The target is a core-binding (CB) domain-containing protein from Bacillota.

Target sequence: MQSKPLTKLLEELEQELMRLGYTEGSLKFYRRRWKMLLDFAKSRGENYFSEQLGIDFVEKHFNILEKDFDKTLSQKDTQELRVIRMVGDFQLHHSVLRRYYKCLYPL

Starting minibinder: MNPEKIAQDGFEIGREMVKNLSKEQKRIALQLFADEFLQVQAEKAFDKYSVNGDDEKAFEILDEIQNLLLSKFEEYLNQ

Co-folded model of the target and the binder:
Amino acid sequence: MQSKPLTKLLEELEQELMRLGYTEGSLKFYRRRWKMLLDFAKSRGENYFSEQLGIDFVEKHFNILEKDFDKTLSQKDTQELRVIRMVGDFQLHHSVLRRYYKCLYPL
Amino acid sequence: MNPEKIAQDGFEIGREMVKNLSKEQKRIALQLFADEFLQVQAEKAFDKYSVNGDDEKAFEILDEIQNLLLSKFEEYLNQ
């Protein structure tokens, strides 16, 4: 069975984040990064998400592979990695983790 | 967002959650807690500071919270 096109995958992922109650600011943050990923995929003639596409995107846009992983990552690096990891996890499992921490910390 | 107050609140929650664990278990659990806590704060920071498409302020605040929180946990673990 062929995978879903990246555009459809991201549309479904956004709907799931909305269902889970993610804030508008978070959705805008993810949409901006997903647009970059879509543009990157288009520049390579690719219509589907793959692990290799994600690795290449992270390397080109965030240069994370050259960083010292003995140190705590910045929040920018952490969130940029999360953007890509979330897409891959959703493709494989149709789920987004860690929803419950919002219920425990109602700040 | 007040980074010092947020970090102190997170520290108090984390310390309470792990109070009955061994030192090695505390270290592991507090790292996991900090990751979850910072995701909650990231969502709030994006909502407050990234509305205009500028993520820099949000990341600056989040890094400050992270540094403060991790420093408080390290001090706690070294008692």

All structures and changes in binding described here are computed predictions, not laboratory measurements.

## F59D

The first variant carries F59D, in the binder's third helix, where the phenylalanine lies against target F29, Q75, K76 and Q79. It ranks far worse than the starting design, which remains the running best. No reliable complex is predicted, probably because a small, charged aspartate cannot replace a large nonpolar ring in this pocket.

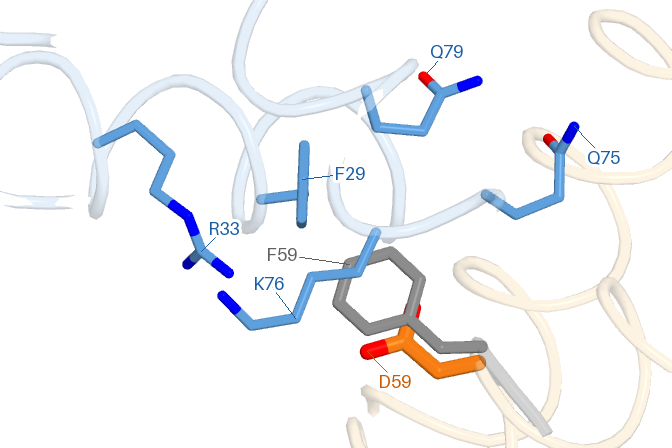
F59D, overlaid on the earlier pose near target F29, Q75, K76 and Q79, with the old side chain gray, the new one orange and target residues blue. These views use one predicted model apiece and draw its polar contacts as dashes; the discussion ignores those that don't recur across predictions.

## V40L and Q66L

Binder V40, in the second helix, rests on target Y105. Binder Q66, in the third, contacts target T72 and hydrogen-bonds to Q75 and the L73 backbone. With V40L and Q66L together, predicted binding is essentially unchanged, and neither is kept. The leucines only graze the target, while binder L38 and V51 gain contacts that may offset the lost hydrogen bonds.

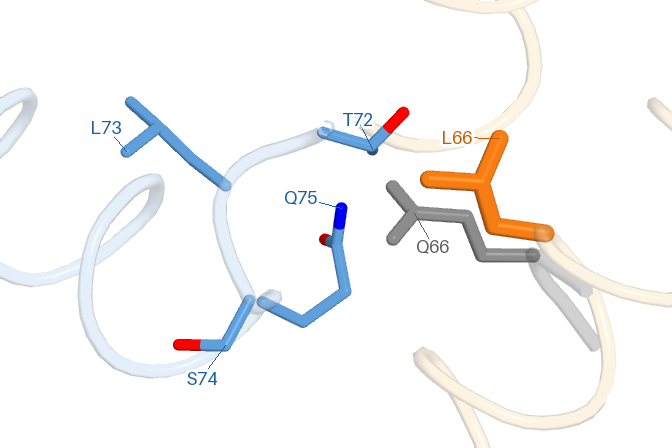
Q66L beside target T72, L73 and Q75.

## E43D

E43D shortens a second-helix side chain that lies against target Y22 and forms a salt bridge with K102. The variant ranks better and becomes the running best. The aspartate hydrogen-bonds to target T23 and S26, and the backbone of binder S50 gains a bond to target R32. A shorter reach appears to place the carboxylate where these small hydroxyl-bearing residues can satisfy it.

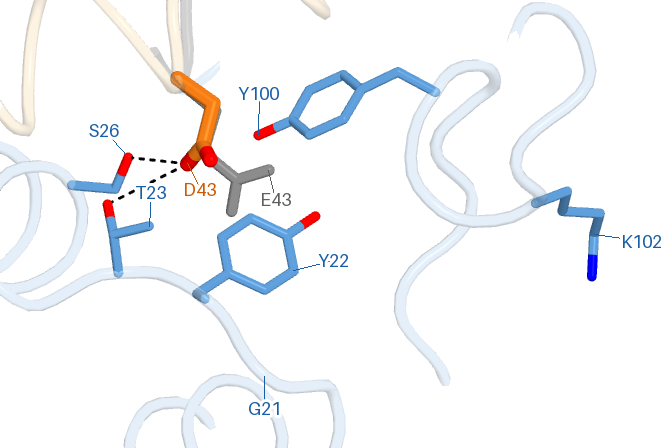
E43D among target Y22, T23, S26 and K102.

## F33A

F33A removes a ring from the binder's second helix that touched target Y105 at the start but has no stable contact in the running best. The variant is far inferior by the score and is dropped. It has no dependable pose. Direct contacts do not explain this, though the ring may support the binder's own fold.

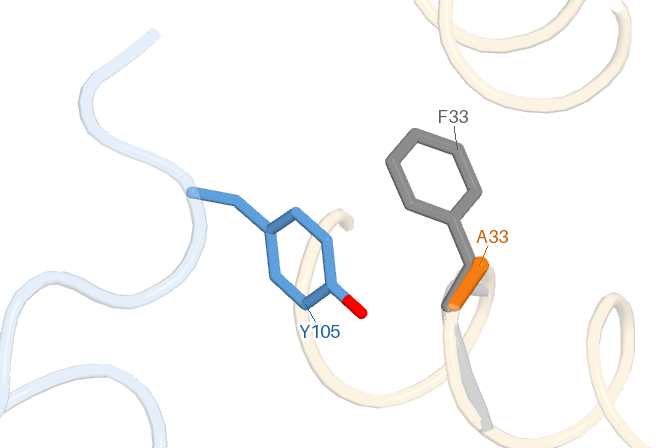
F33A near target Y105, overlaid on the earlier pose.

## D63L

Binder D63, in the third helix, sits against target Q75 and hydrogen-bonds to its backbone. D63L greatly reduces predicted binding and is discarded. Leucine scarcely reaches Q75, and binder Q66 loses its bond to the target L73 backbone. An exposed backbone amide at the start of a target helix probably needs an acceptor, which leucine's side chain lacks.

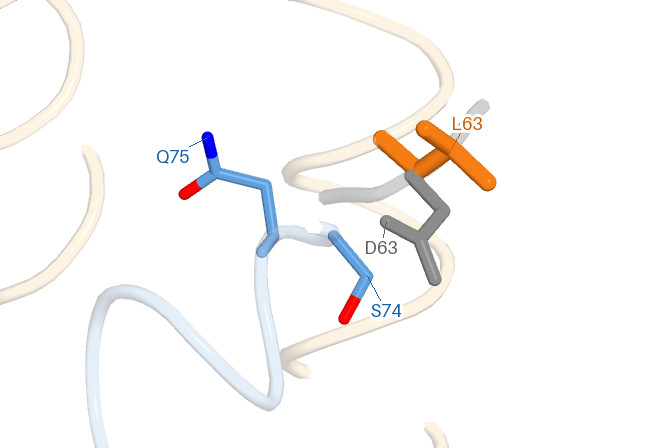
D63L beside target S74 and Q75.

## E36A

In the running best, binder E36 lies along target R99 and forms a salt bridge with it. E36A is expected to hurt severely, so the glutamate stays. The complex can no longer be placed with confidence, suggesting that the long acidic side chain helps secure the second helix against the target's basic C-terminal region.

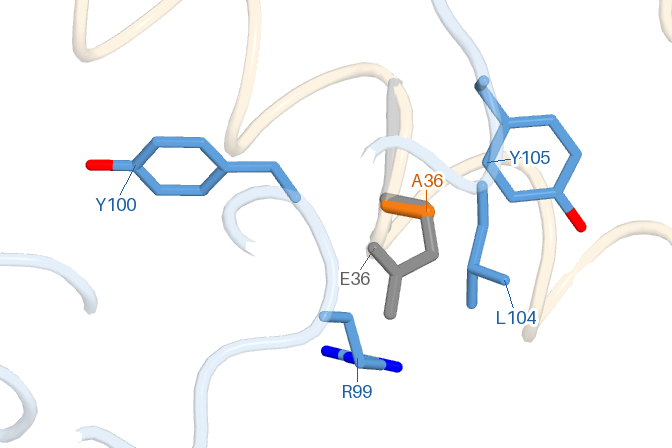
E36A near target R99, Y100 and Y105, overlaid on the earlier pose.

## K44L

K44L replaces a second-helix lysine of the binder that has no consistent target contact. The variant ranks far worse and is set aside. No convincing complex emerges, and the interface contacts offer no explanation.

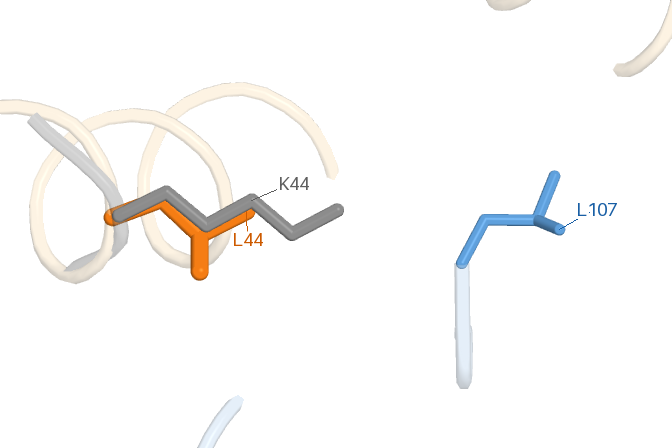
K44L and target L107, overlaid on the earlier pose.

## D47E

Binder D47 rests on target T23, and D47E lengthens it while keeping its charge. Predicted binding falls sharply, leaving the running best in place. With no trustworthy pose, the cause is uncertain, but the snug approach to T23 may leave little room for an extra methylene.

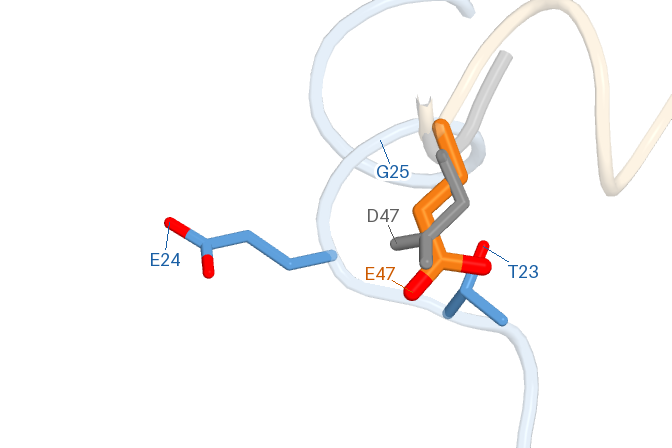
D47E near target T23, E24 and G25, overlaid on the earlier pose.

## Q66K

Q66K alters the binder glutamine that touches target T72 and hydrogen-bonds to Q75 and the L73 backbone. The variant ranks about level and is not adopted. Lysine keeps the L73 bond and donates to T72 in place of Q75, apparently an even exchange along this target loop.

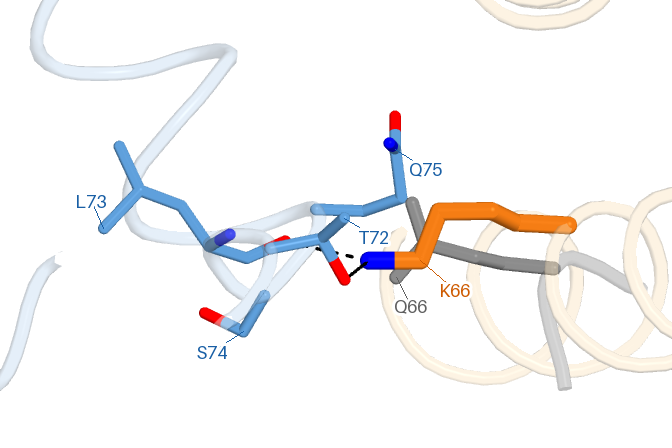
Q66K beside target T72, L73 and Q75.

## S50D

Binder S50, late in the second helix, hydrogen-bonds through its backbone to target R32. S50D leaves predicted binding much the same, and serine is retained. The aspartate forms a salt bridge with R32, but an exposed ion pair may gain little over the hydration it displaces.

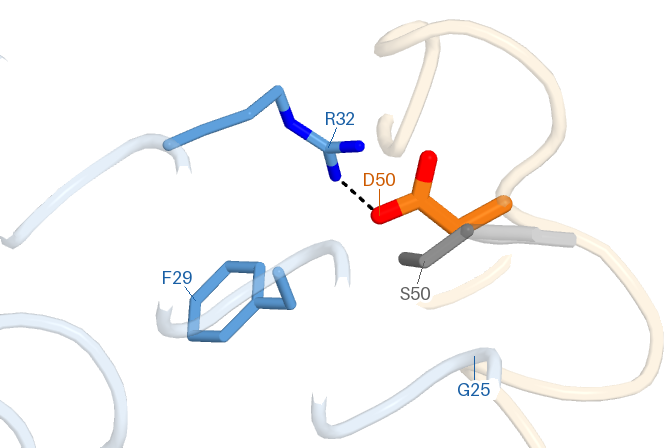
S50D near target G25, F29 and R32.

## D35L

D35L makes a second-helix position nonpolar where the binder's aspartate only brushes target R99. The score hardly moves, so the running best stands. Leucine finds no lasting contact, and despite small rearrangements elsewhere, the position seems peripheral to recognition.

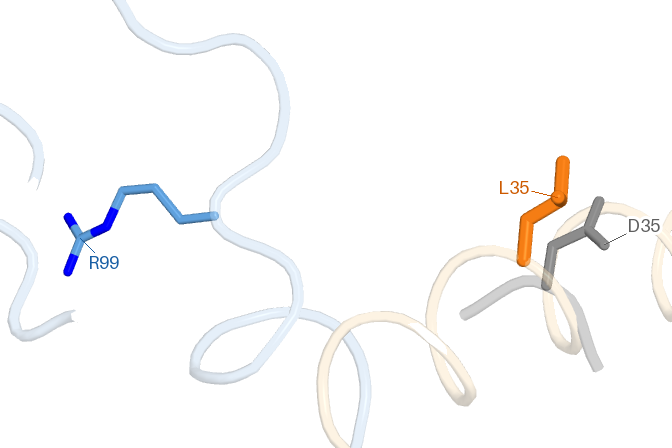
D35L and target R99.

## F33Y and Q66F

F33Y adds a hydroxyl to a binder ring with no stable target contact, while Q66F replaces the glutamine lying along target T72, L73 and Q75. The pair ranks far worse and is rejected. No reliable pose is found. Either a disturbed environment around binder position 33 or a bulky ring against the target loop could be responsible.

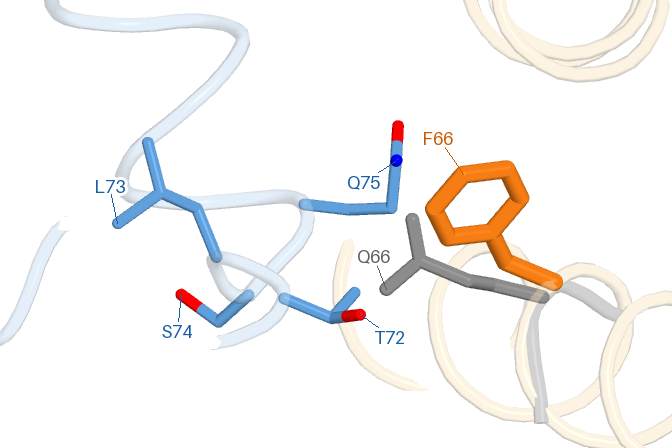
Q66F near target T72, L73 and Q75, overlaid on the earlier pose.

## L32P and F46M

L32P changes a binder leucine that just reaches target R99, and F46M changes a ring lodged against target S26, F29 and Q79. Predicted binding is improved, and both mutations enter the running best. Proline makes no persistent contact, while methionine keeps the ring's partners. Its flexibility may give a better fit, or proline may reshape the second helix, but neither is tested alone.

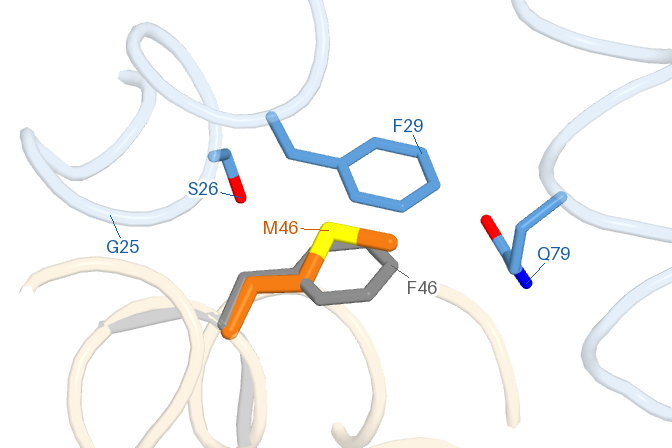
F46M among target G25, S26, F29 and Q79.

## V51L

Binder V51 touches target K28 and hydrogen-bonds to it through its own backbone. V51L is neutral by the score and is not carried forward. Leucine leans toward target E24 and G25, while the backbone bond survives, which may be why the extra bulk matters little.

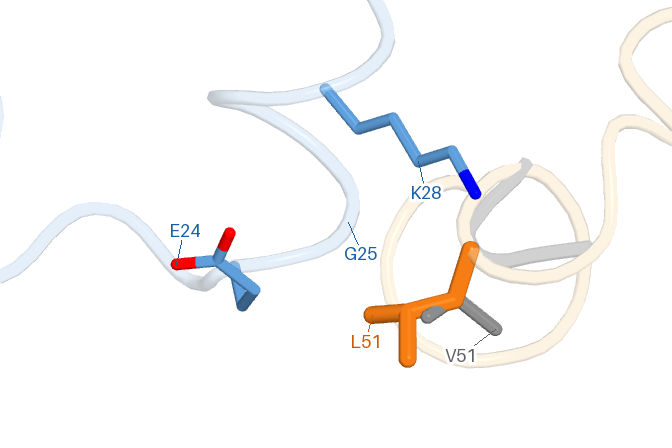
V51L near target E24, G25 and K28.

## E36A and M46Y

Binder E36 now lies against target Y100 and Y101, and binder M46 against target S26, F29 and Q79. Combining E36A with M46Y is expected to hurt greatly, and neither is kept. Alanine retains only Y100. Tyrosine adds a hydrogen bond to Q79, but binder D43 loses its bonds to target T23. Since E36A was damaging alone earlier, it may account for much of the decline.

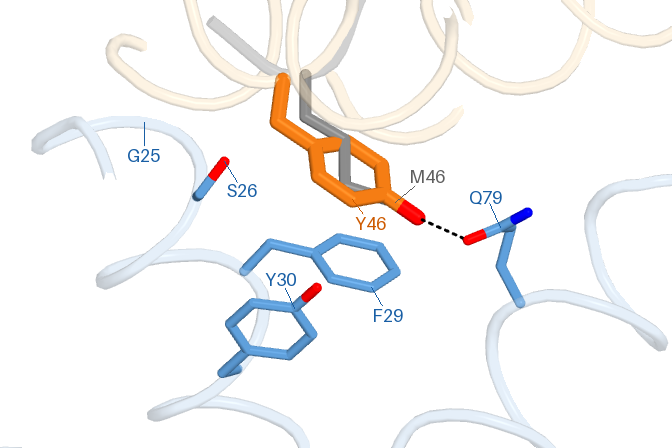
M46Y among target S26, F29, Y30 and Q79.

## Q39W

Binder Q39, in the second helix, lies against target R82 and hydrogen-bonds to it. Q39W ranks worse, so glutamine remains. Tryptophan contacts target R82 and R98 and bonds to Y22, but gives up the bond to R82. An amide that accepts from arginine seems to suit this site better than a large ring.

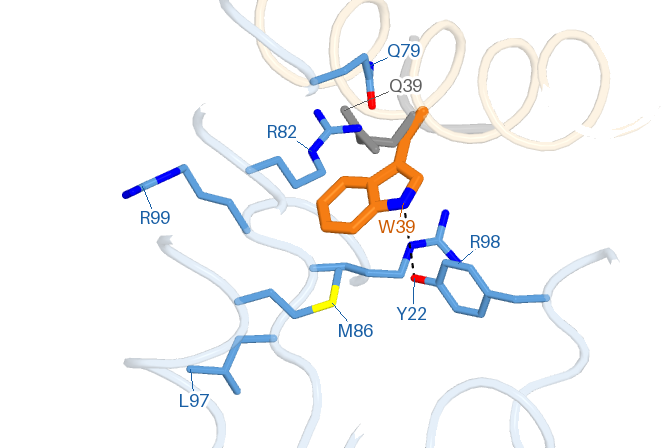
Q39W among target Y22, R82 and R98.

## D43E and M46L

D43E restores the longer acid where binder D43 hydrogen-bonds to target T23 and S26, and M46L branches the side chain facing target S26, F29 and Q79. Predicted binding is reduced, and the running best holds. Glutamate makes only glancing contacts, leucine keeps only F29, and binder Q39 loses its bond to target R82. Both may contribute, though the earlier E43D result already favors the shorter acid.

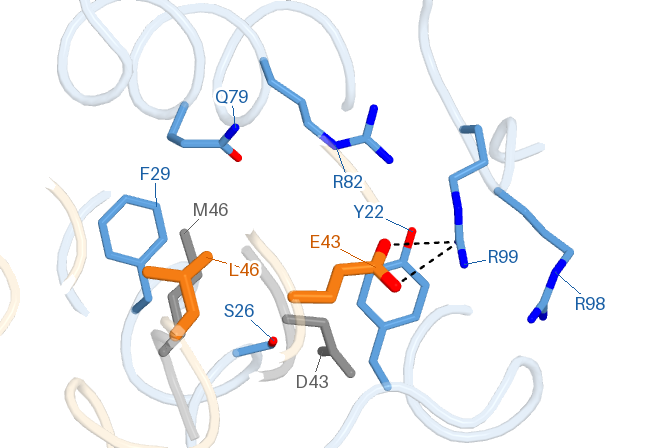
D43E and M46L near target Y22, S26, F29, Q79 and R82.

## M46Y and V51D

M46Y again replaces the binder methionine against target S26, F29 and Q79, this time with V51D at the residue touching target K28. The variant is inferior by the score and is dropped. Tyrosine bonds to Q79, but aspartate makes no steady contact, and binder S50 loses its bond to target R32. The end of the second helix appears to loosen, though either mutation could cause this.

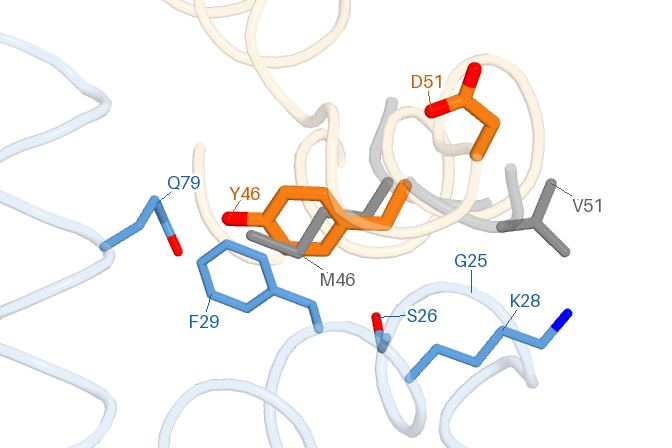
M46Y and V51D near target S26, K28, F29 and Q79.

## D43N

D43N keeps the size but removes the charge of the binder residue bonded to target T23 and S26. It ranks worse and is not adopted. Asparagine only skims S26 and binder Q39 loses its bond to target R82, although binder D47 picks up a bond to T23. The site probably needs a charged acceptor as well as a short one.

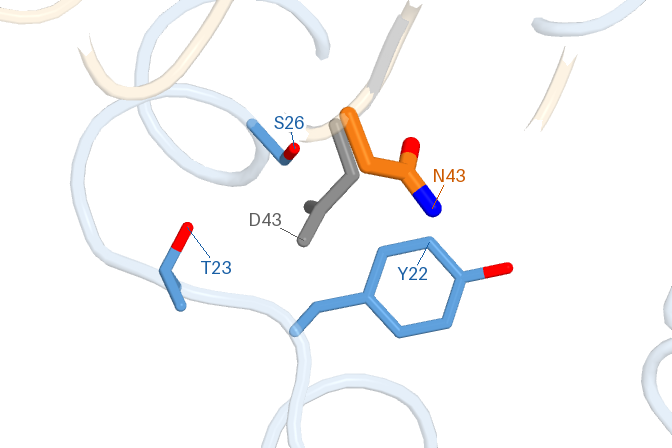
D43N beside target Y22, T23 and S26.

## What the predictions favor

The best design overall carries L32P, E43D and F46M, and ranks far better than the start, with a confidently predicted interface.

Final sequence: MNPEKIAQDGFEIGREMVKNLSKEQKRIALQPFADEFLQVQADKAMDKYSVNGDDEKAFEILDEIQNLLLSKFEEYLNQ

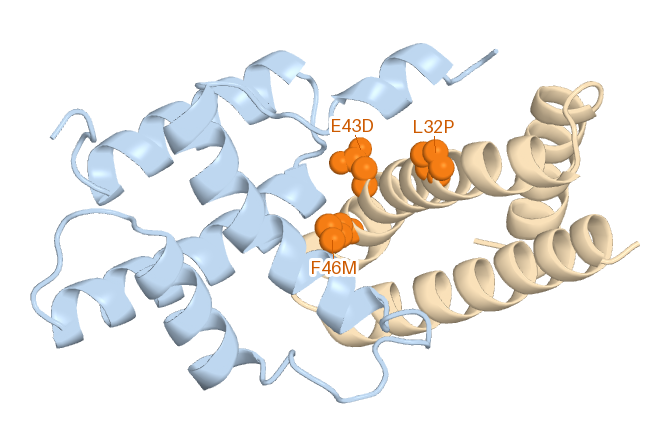
The final complex, with the target pale blue, the binder pale orange and the side chains that differ from the start as orange spheres.

The predictions favor a nonpolar center bordered by well-placed hydrogen-bond acceptors. Binder F59 and M46 cover target F29 and Q79, with methionine supported only in company with P32. At binder position 43, target T23 and S26 prefer a short, charged aspartate to glutamate or asparagine. Binder D63 serves the target Q75 backbone, Q39 meets target R82, and the long, acidic E36 lies against the target's C-terminal region. Binder D55 pairs with target R32 and R33, but its importance is untested.

Binder positions 35, 50, 51 and 66 tolerate some substitutions without predicted gain, and even a new salt bridge need not help. The predictions argue against aspartate at binder position 59, leucine at 63, alanine at 36, tryptophan at 39 and a longer acid at 47. Tyrosine at 46 appears only in lower-ranking pairs. They also favor keeping binder F33 and K44, whose importance is not evident from their target contacts.